The target was the bacterial tRNA threonylcarbamoyladenosine biosynthesis protein TsaE.

Target sequence: MPLTLALSPREEQQEFISTSPEETCHLAAQLAAALQPGDCLLLIGELGVGKTTFVQGLAQGLGVTERVRSPTFVLMHEYHGRVPLYHFDAYRIHKVDELREIGFEDIVRSQGITVIEWGEKTEELLPQGCWRIYIELLPEQRRRIRIERPQAPRT

Starting minibinder: MIRITFDVEIRPAEGFPDRVVVRLTMRRTSESFSSRVTFIPLLTPVQTPDGLRLEMDPDPDADEEERRMRRAIQEAFRRFLRERGRR

Backbone model:
């Protein structure tokens, strides 16, 4: 049974329980419909929790036809849907300057959609406000997924 | 039939003088379909018994496409070294 994303412009966050990779993908595809060019998402969760499955759903929602893959040695993947989807994996980053070397700052300010696994290390380089996606493993192969809307700047 | 090709570009990293930036574009083409994806690693050369190679963490779950990708990167690095007079 598919989960339904219902964030209005005034809702700060919504929480879901996913029971399968298919439900996780479906939820992420719904989120993709709410994204604007230039949006940035931080994926937060332990190794193996389903972050790449969430990226597959985002990619599907953006019309990407390539299968999403995550080679262990790669920092950035660029996919082509109705806008570019940039997928960063910052797990192995030791210094934030490694991201600068591959053009991270220009990419996150582009008109593409940027999704960042392990993105806690990258916050100082980000533009204002990002979606935050928290994925937590639960018993019975379930996932708790919390989607937080970017905070509007106060200034 | 689906044909897969790799285009690999390598440049020295500006902020890390002992490392290289690799830009690998993988393309799938058929009579009715064409797509691409680009992968960008930042890699460190290491000395091995077989010469200087780029270090890439092993992945026991790597499929044939990923193994081809890894080979294409190492082949491009050997060209990169020859053009710069390195081993």

No binding experiments back any of this; the structures and outcomes are all predictions.

Round 1 made the binder edits R36S, F39Y and D57P. R36 had hydrogen-bonded to target H80, F39 had rested on target R69, P71, V74 and H77, and D57 had formed a salt bridge with target R92 and a backbone hydrogen bond to target T72. Predicted affinity rose, and this design became the template for further edits. Y39 kept target P71, V74 and H77, while S36 and P57 only grazed the surface. The interface mostly lost contacts, so they did not explain the gain.

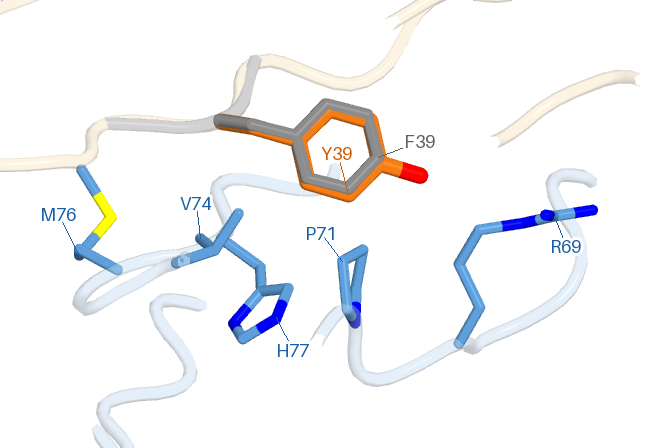
Binder F39Y beside target R69, P71, V74 and H77, with the old side chain gray, the new one orange and target residues blue. In every panel, a dashed line is a polar contact in that particular model; only those that persist from model to model count as bonds in the text.

Round 2 tried E14D, Y39F and M56E. The backbone of E14 had bonded to target E101, Y39 had covered target P71, V74 and H77, and M56 had leaned on target F73. Predicted affinity fell sharply. D14 kept its bond but put a negative charge near target E101, F39 regained target R69, and E56 made no lasting contact. Charge repulsion and lost hydrophobic cover on target F73 were both plausible causes.

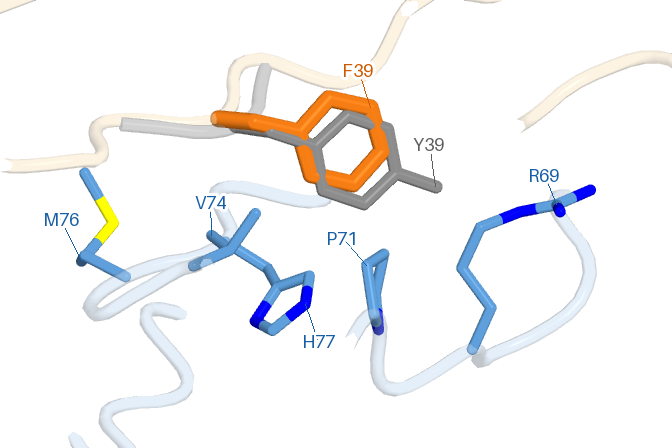
Binder Y39F among target R69, P71, V74 and H77.

Round 3 combined E14H, V37W and L42N. E14 had made its backbone bond to target E101, V37 had sat against target E66 and Y79, and L42 against target E98. Predicted affinity was far lower. The variant could not be placed reliably, leaving no contacts to interpret. A bulky tryptophan or a polar asparagine may have disturbed the binder's third strand, which paired with a target strand.

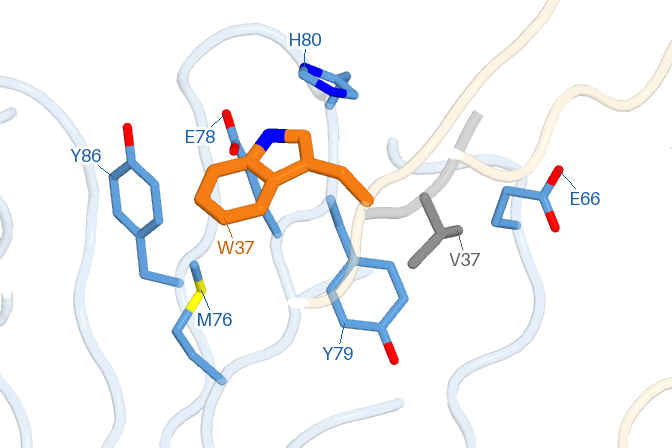
Binder V37W, overlaid on the template's pose, near target E66, E78, Y79 and H80.

In round 4 the edits were F16Y, R28K and E65L. F16 had touched target D97, E98 and E101, while R28 and E65 had formed salt bridges with target E66 and R69, respectively. Predicted affinity held about level, so the template stayed. Y16 and K28 preserved those contacts, as conservative replacements often do, and L65 lay against target R69 without the charge pair. That salt bridge therefore looked dispensable in this combination.

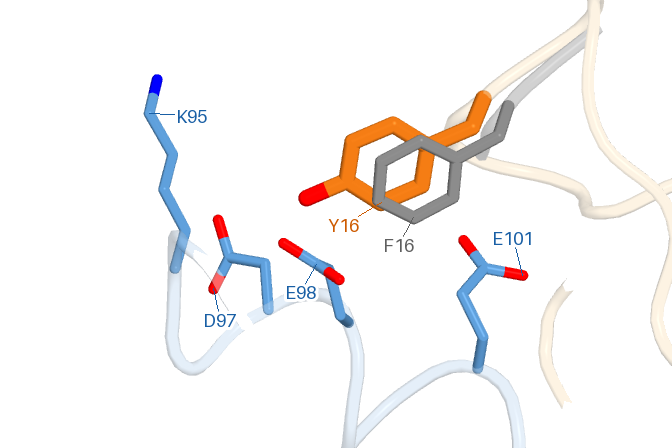
Binder F16Y next to target D97, E98 and E101.

Round 5 introduced Y39W, L42I and M56K. Y39 had contacted target P71, V74 and H77, L42 target E98, and M56 target F73. Predicted affinity dropped steeply, and no dependable bound arrangement emerged. The larger ring, the altered branching or a charge beside the target's aromatic F73 could each have been responsible.

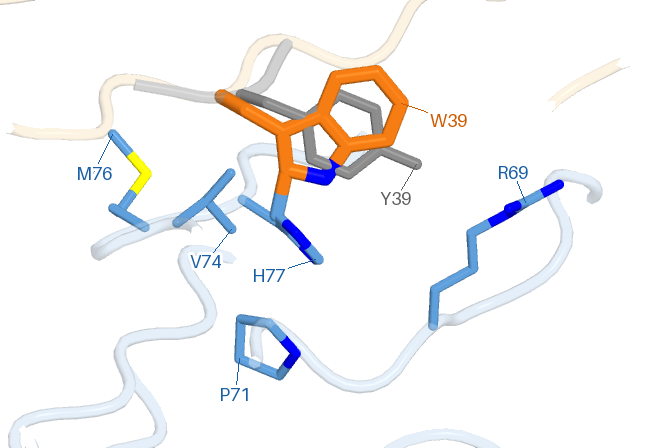
Binder Y39W with target P71, V74, M76 and H77.

Round 6 tested V21T, R28L and P57Q. On the second strand, V21 had met target E101 and I102 and R28 had paired with target E66; in a loop, P57 had brushed target T72 and F73. Predicted affinity was lower. Q57 gained a backbone bond to target T72, but T21 hardly reached its neighbors, L28 lost contact, and binder R11 let go of target E101. The combined losses around the target's acidic residues probably outweighed the gains.

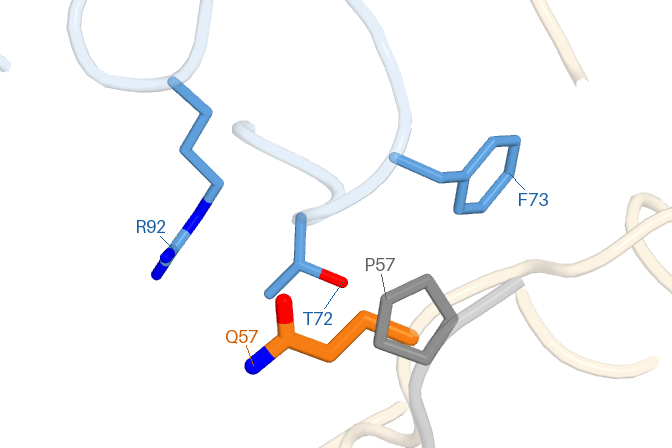
Binder P57Q near target T72, F73 and R92.

Round 7 brought F16N, T38H and M69W. F16 had lain across target D97, E98 and E101, T38 had paired backbone to backbone with target E78, and M69 had touched target R69. A large fall in predicted affinity followed. N16 only skimmed target E98, W69 met target F73, and H38 lost the backbone bond and sat by target V74 and H77. Binder G15 and S35 lost hydrogen bonds too, suggesting that the binder had shifted and its strand pairing had suffered.

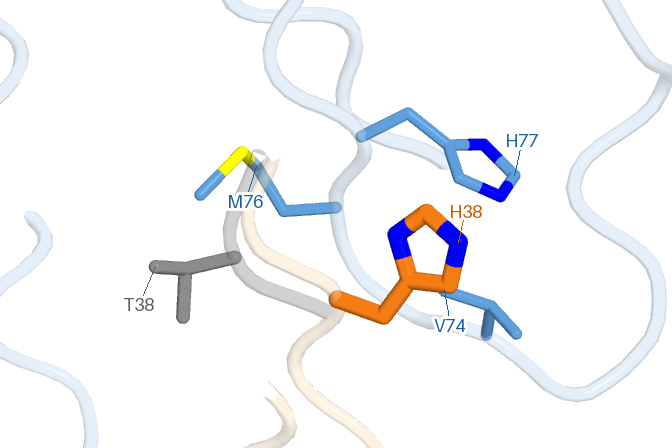
Binder T38H by target V74, M76 and H77, with the old binder overlaid on the new pose.

Round 8 made R23H, Y39E and L42F. R23 had formed a salt bridge with target E78, Y39 had covered target P71, V74 and H77, and L42 had met target E98. Predicted affinity was much lower, with the binder's position left uncertain. A carboxylate would be a poor partner for the target's proline and valine, although the other edits may also have hurt.

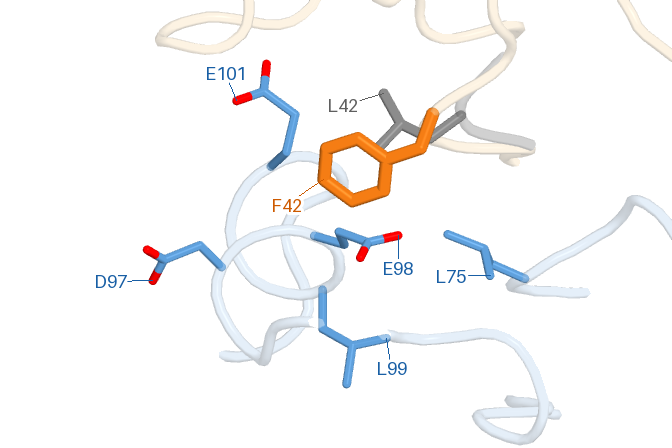
Binder L42F, overlaid on the template's pose, near target L75, E98 and E101.

Round 9 tried R28K, S36A and E66Q. R28 had paired with target E66, S36 had grazed target E66 and H80, and the binder's own E66, in its helix, had rested on target P71. Predicted affinity fell. A36 remained peripheral, Q66 moved to target R69, and K28 had no stable partner. The same lysine had kept its salt bridge in round 4, so its effect seemed to depend on context, and leaving target P71 may have contributed.

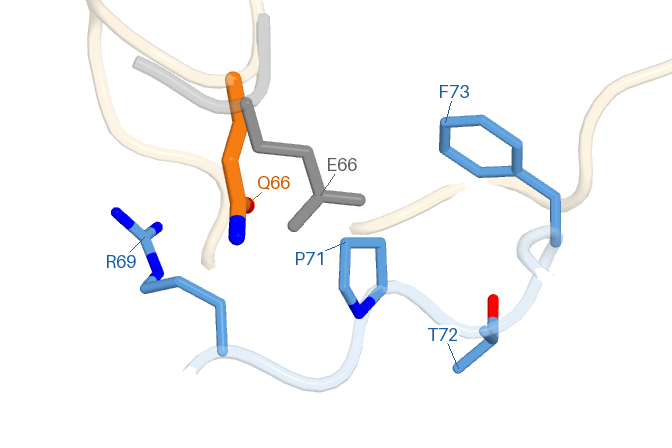
Binder E66Q alongside target R69, P71 and F73.

Round 10 combined F16H, D63W and E65D. F16 had contacted target D97, E98 and E101, and both D63 and E65 had formed salt bridges with target R69. Predicted affinity fell a long way, and the modelled complex was too uncertain to read. Disturbing both acidic partners of that arginine was one possible cause, and a smaller, more polar ring at binder position 16 was another.

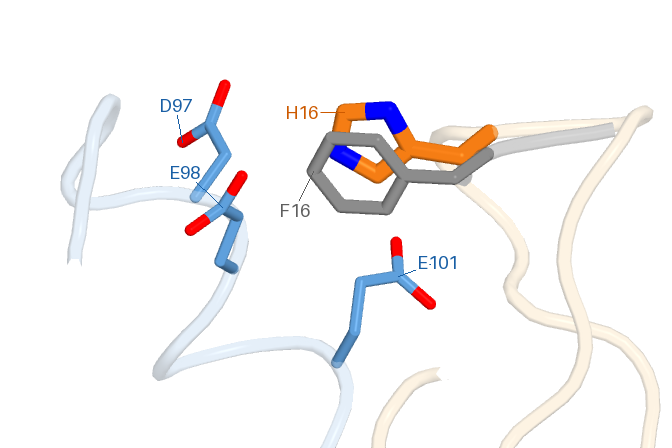
Binder F16H with target D97, E98 and E101.

In round 11 came A13K, M26R and D63A. A13 had sat against target E101, M26 had brushed target E66, and D63 had paired with target R69. Predicted affinity was far lower, and no trustworthy placement was found. Adding positive charges near target glutamates was evidently not enough. Lysine may have crowded the alanine's site, or removing D63, as in round 10, may have been costly.

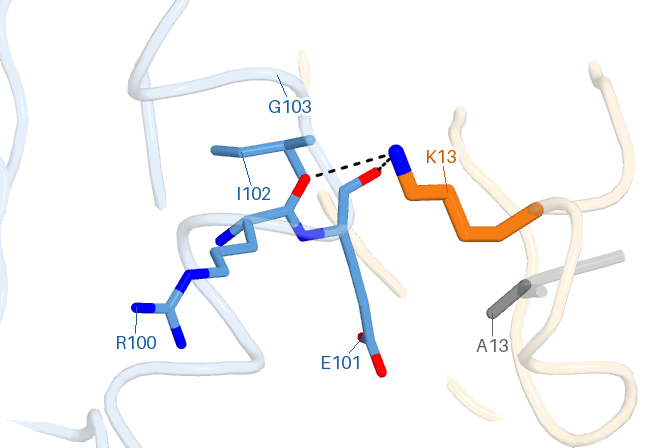
Binder A13K near target R100, E101 and I102.

Round 12 tested G15R, T38I and D50R. G15 and T38 had made backbone hydrogen bonds to target E101 and E78, respectively, while D50 had no regular partner on the target. Predicted affinity was higher, and all three edits entered the template. R15 kept its backbone bond, stretched along target D97, R100 and E101, bonded to the R100 backbone and formed a salt bridge with E101. I38 kept the strand pairing and added side-chain contact with target E78 and H80, while R50 stayed off the interface. Adding packing while preserving backbone bonds probably helped, though no edit was isolated.

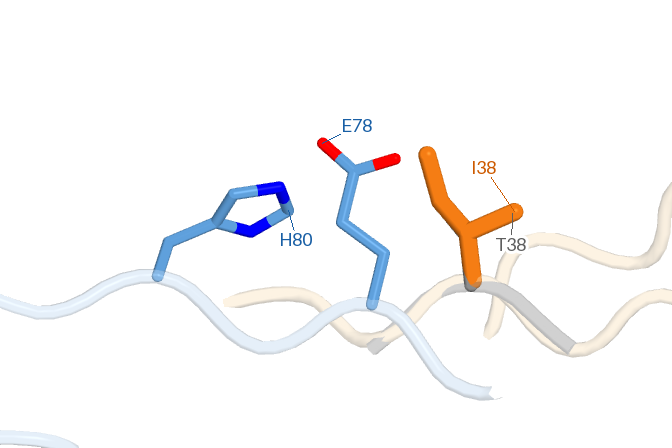
Binder T38I beside target E78 and H80.

Round 13 made R11Q, E14Y and R15L. All three old residues had hydrogen-bonded to target E101, and both arginines had formed salt bridges with it. Predicted affinity was essentially unchanged, and the template was kept. Q11 lost contact, but Y14 and L15 retained their backbone bonds, and L15 still lay on target D97 and E101. This suggested that the loop's backbone and packing mattered more than its charge.

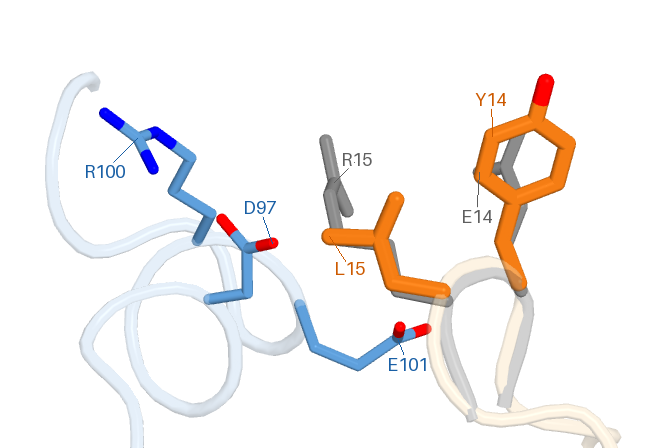
Binder R15L and E14Y with target D97, R100 and E101.

Round 14 introduced P41A, E66L and I73V. P41 in the third strand and I73 in the helix had touched target F73, and binder E66 had touched target P71. Predicted affinity rose, making this the new template. Each replacement kept its partner, while binder L43 joined in on target F73 and binder P57 gained packing and a backbone bond with target T72. The smaller side chains may have let the target loop settle closer, and leucine was a plausible match for proline's nonpolar ring, but their contributions could not be separated.

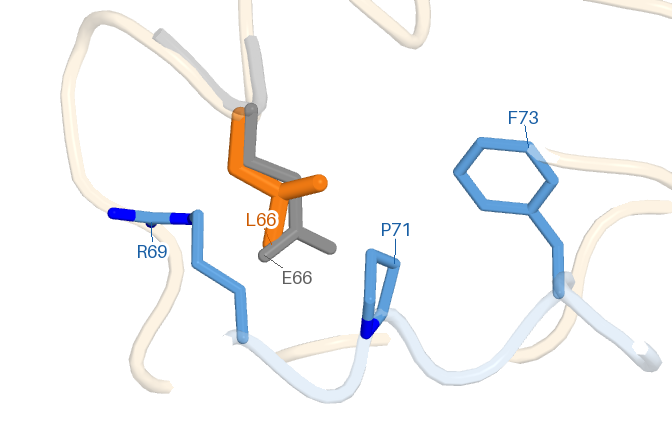
Binder E66L near target R69, P71 and F73.

Round 15 tried S36E, I38T and Y39M along the third strand. S36 had made a backbone bond to target H80, I38 had engaged target E78 and H80, and Y39 had covered target P71, V74 and H77. Predicted affinity hardly moved, and the edits were not kept. E36 rested on target H80, T38 retained only the backbone pairing, and M39 still reached target V74 and H77. Neither the isoleucine nor the ring appeared essential, although new contacts from binder V37 and D59 may have compensated.

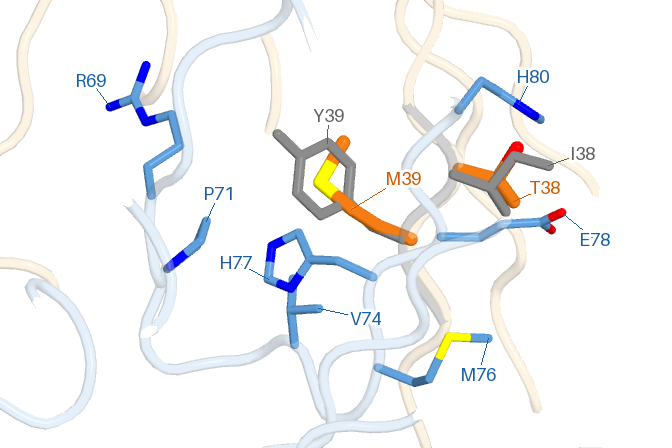
Binder Y39M and I38T along target P71, V74, H77, E78 and H80.

Round 16 combined F16W, L42E and L66A. F16 had touched target D97 and E98, L42 target E98, and L66 target P71. Predicted affinity came out lower. W16 kept the same partners, E42 sat against target E98 and E101, A66 no longer reached the target, and binder L43 came off target F73. An acid among acids and the thinner hydrophobic packing were the likely costs.

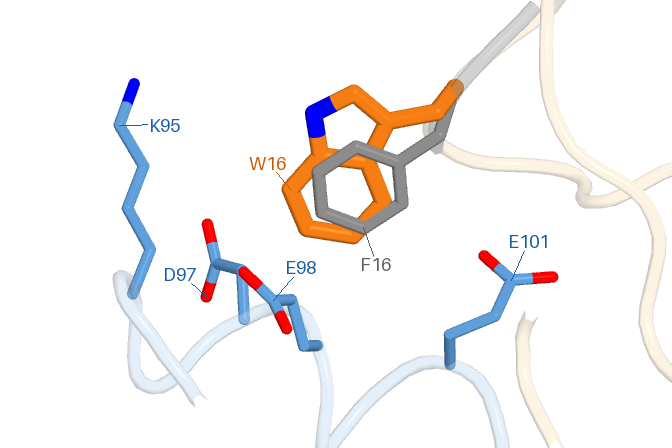
Binder F16W beside target K95, D97 and E98.

Round 17 tested R15E, V21A and S36Y. R15 had engaged target D97, R100 and E101, V21 had touched target E101, and the S36 backbone had bonded to target H80. Predicted affinity stayed about the same, leaving the template in place. E15 kept only its backbone bond and A21 lost contact, while Y36 added packing and another hydrogen bond to target H80. Either those gains offset the losses, or the arginine side chain mattered less than its contacts implied.

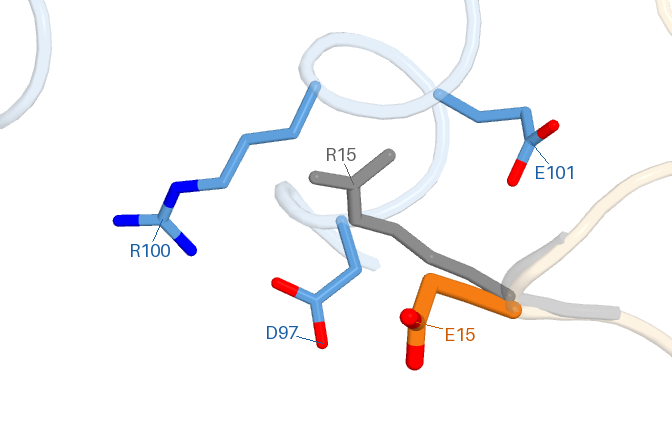
Binder R15E near target D97, R100 and E101.

The best design was the one from round 14, carrying G15R, R36S, T38I, F39Y, P41A, D50R, D57P, E66L and I73V. Its predicted affinity was far higher than the starting design's, and its interface was modelled with confidence.

Final sequence: MIRITFDVEIRPAERFPDRVVVRLTMRRTSESFSSSVIYIALLTPVQTPRGLRLEMPPDPDADEELRRMRRAVQEAFRRFLRERGRR

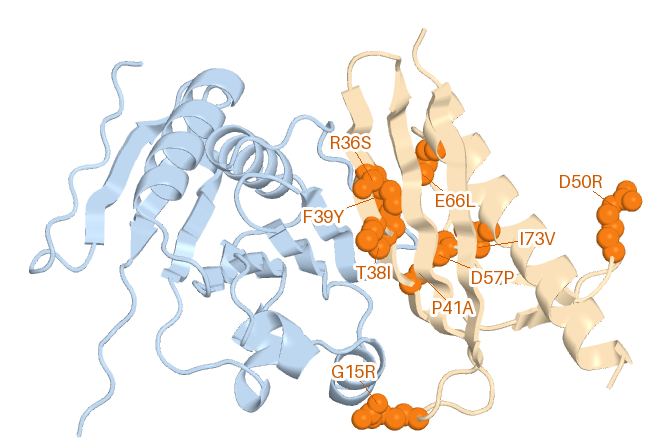
The whole final complex, with the target pale blue, the binder pale orange and side chains that differ from the start as orange spheres.

Overall, the predictions favored a binder strand whose backbone at positions 38 and 40 paired with target L75, M76 and E78. Isoleucine or threonine, both beta-branched, suited binder position 38, and tyrosine or methionine suited 39, over target V74 and H77. They also favored nonpolar cover for the target loop, with binder A41, L43, M56 and V73 around target F73 and binder L66 on target P71. At the target's acidic helix, they favored backbone bonds from binder positions 14 and 15 to target E101, where varied side chains were tolerated, plus phenylalanine or tyrosine at 16 and leucine at 42. Every template also kept binder D63 opposite target R69 and binder R28 opposite target E66.

Because edits always came in groups, the things to avoid are inferences. Predicted affinity fell in every round that replaced binder L42 or D63, put a charge at 56, placed asparagine or histidine at 16, or put tryptophan or glutamate at 39. It also fell sharply when the backbone pairing at binder position 38 was lost.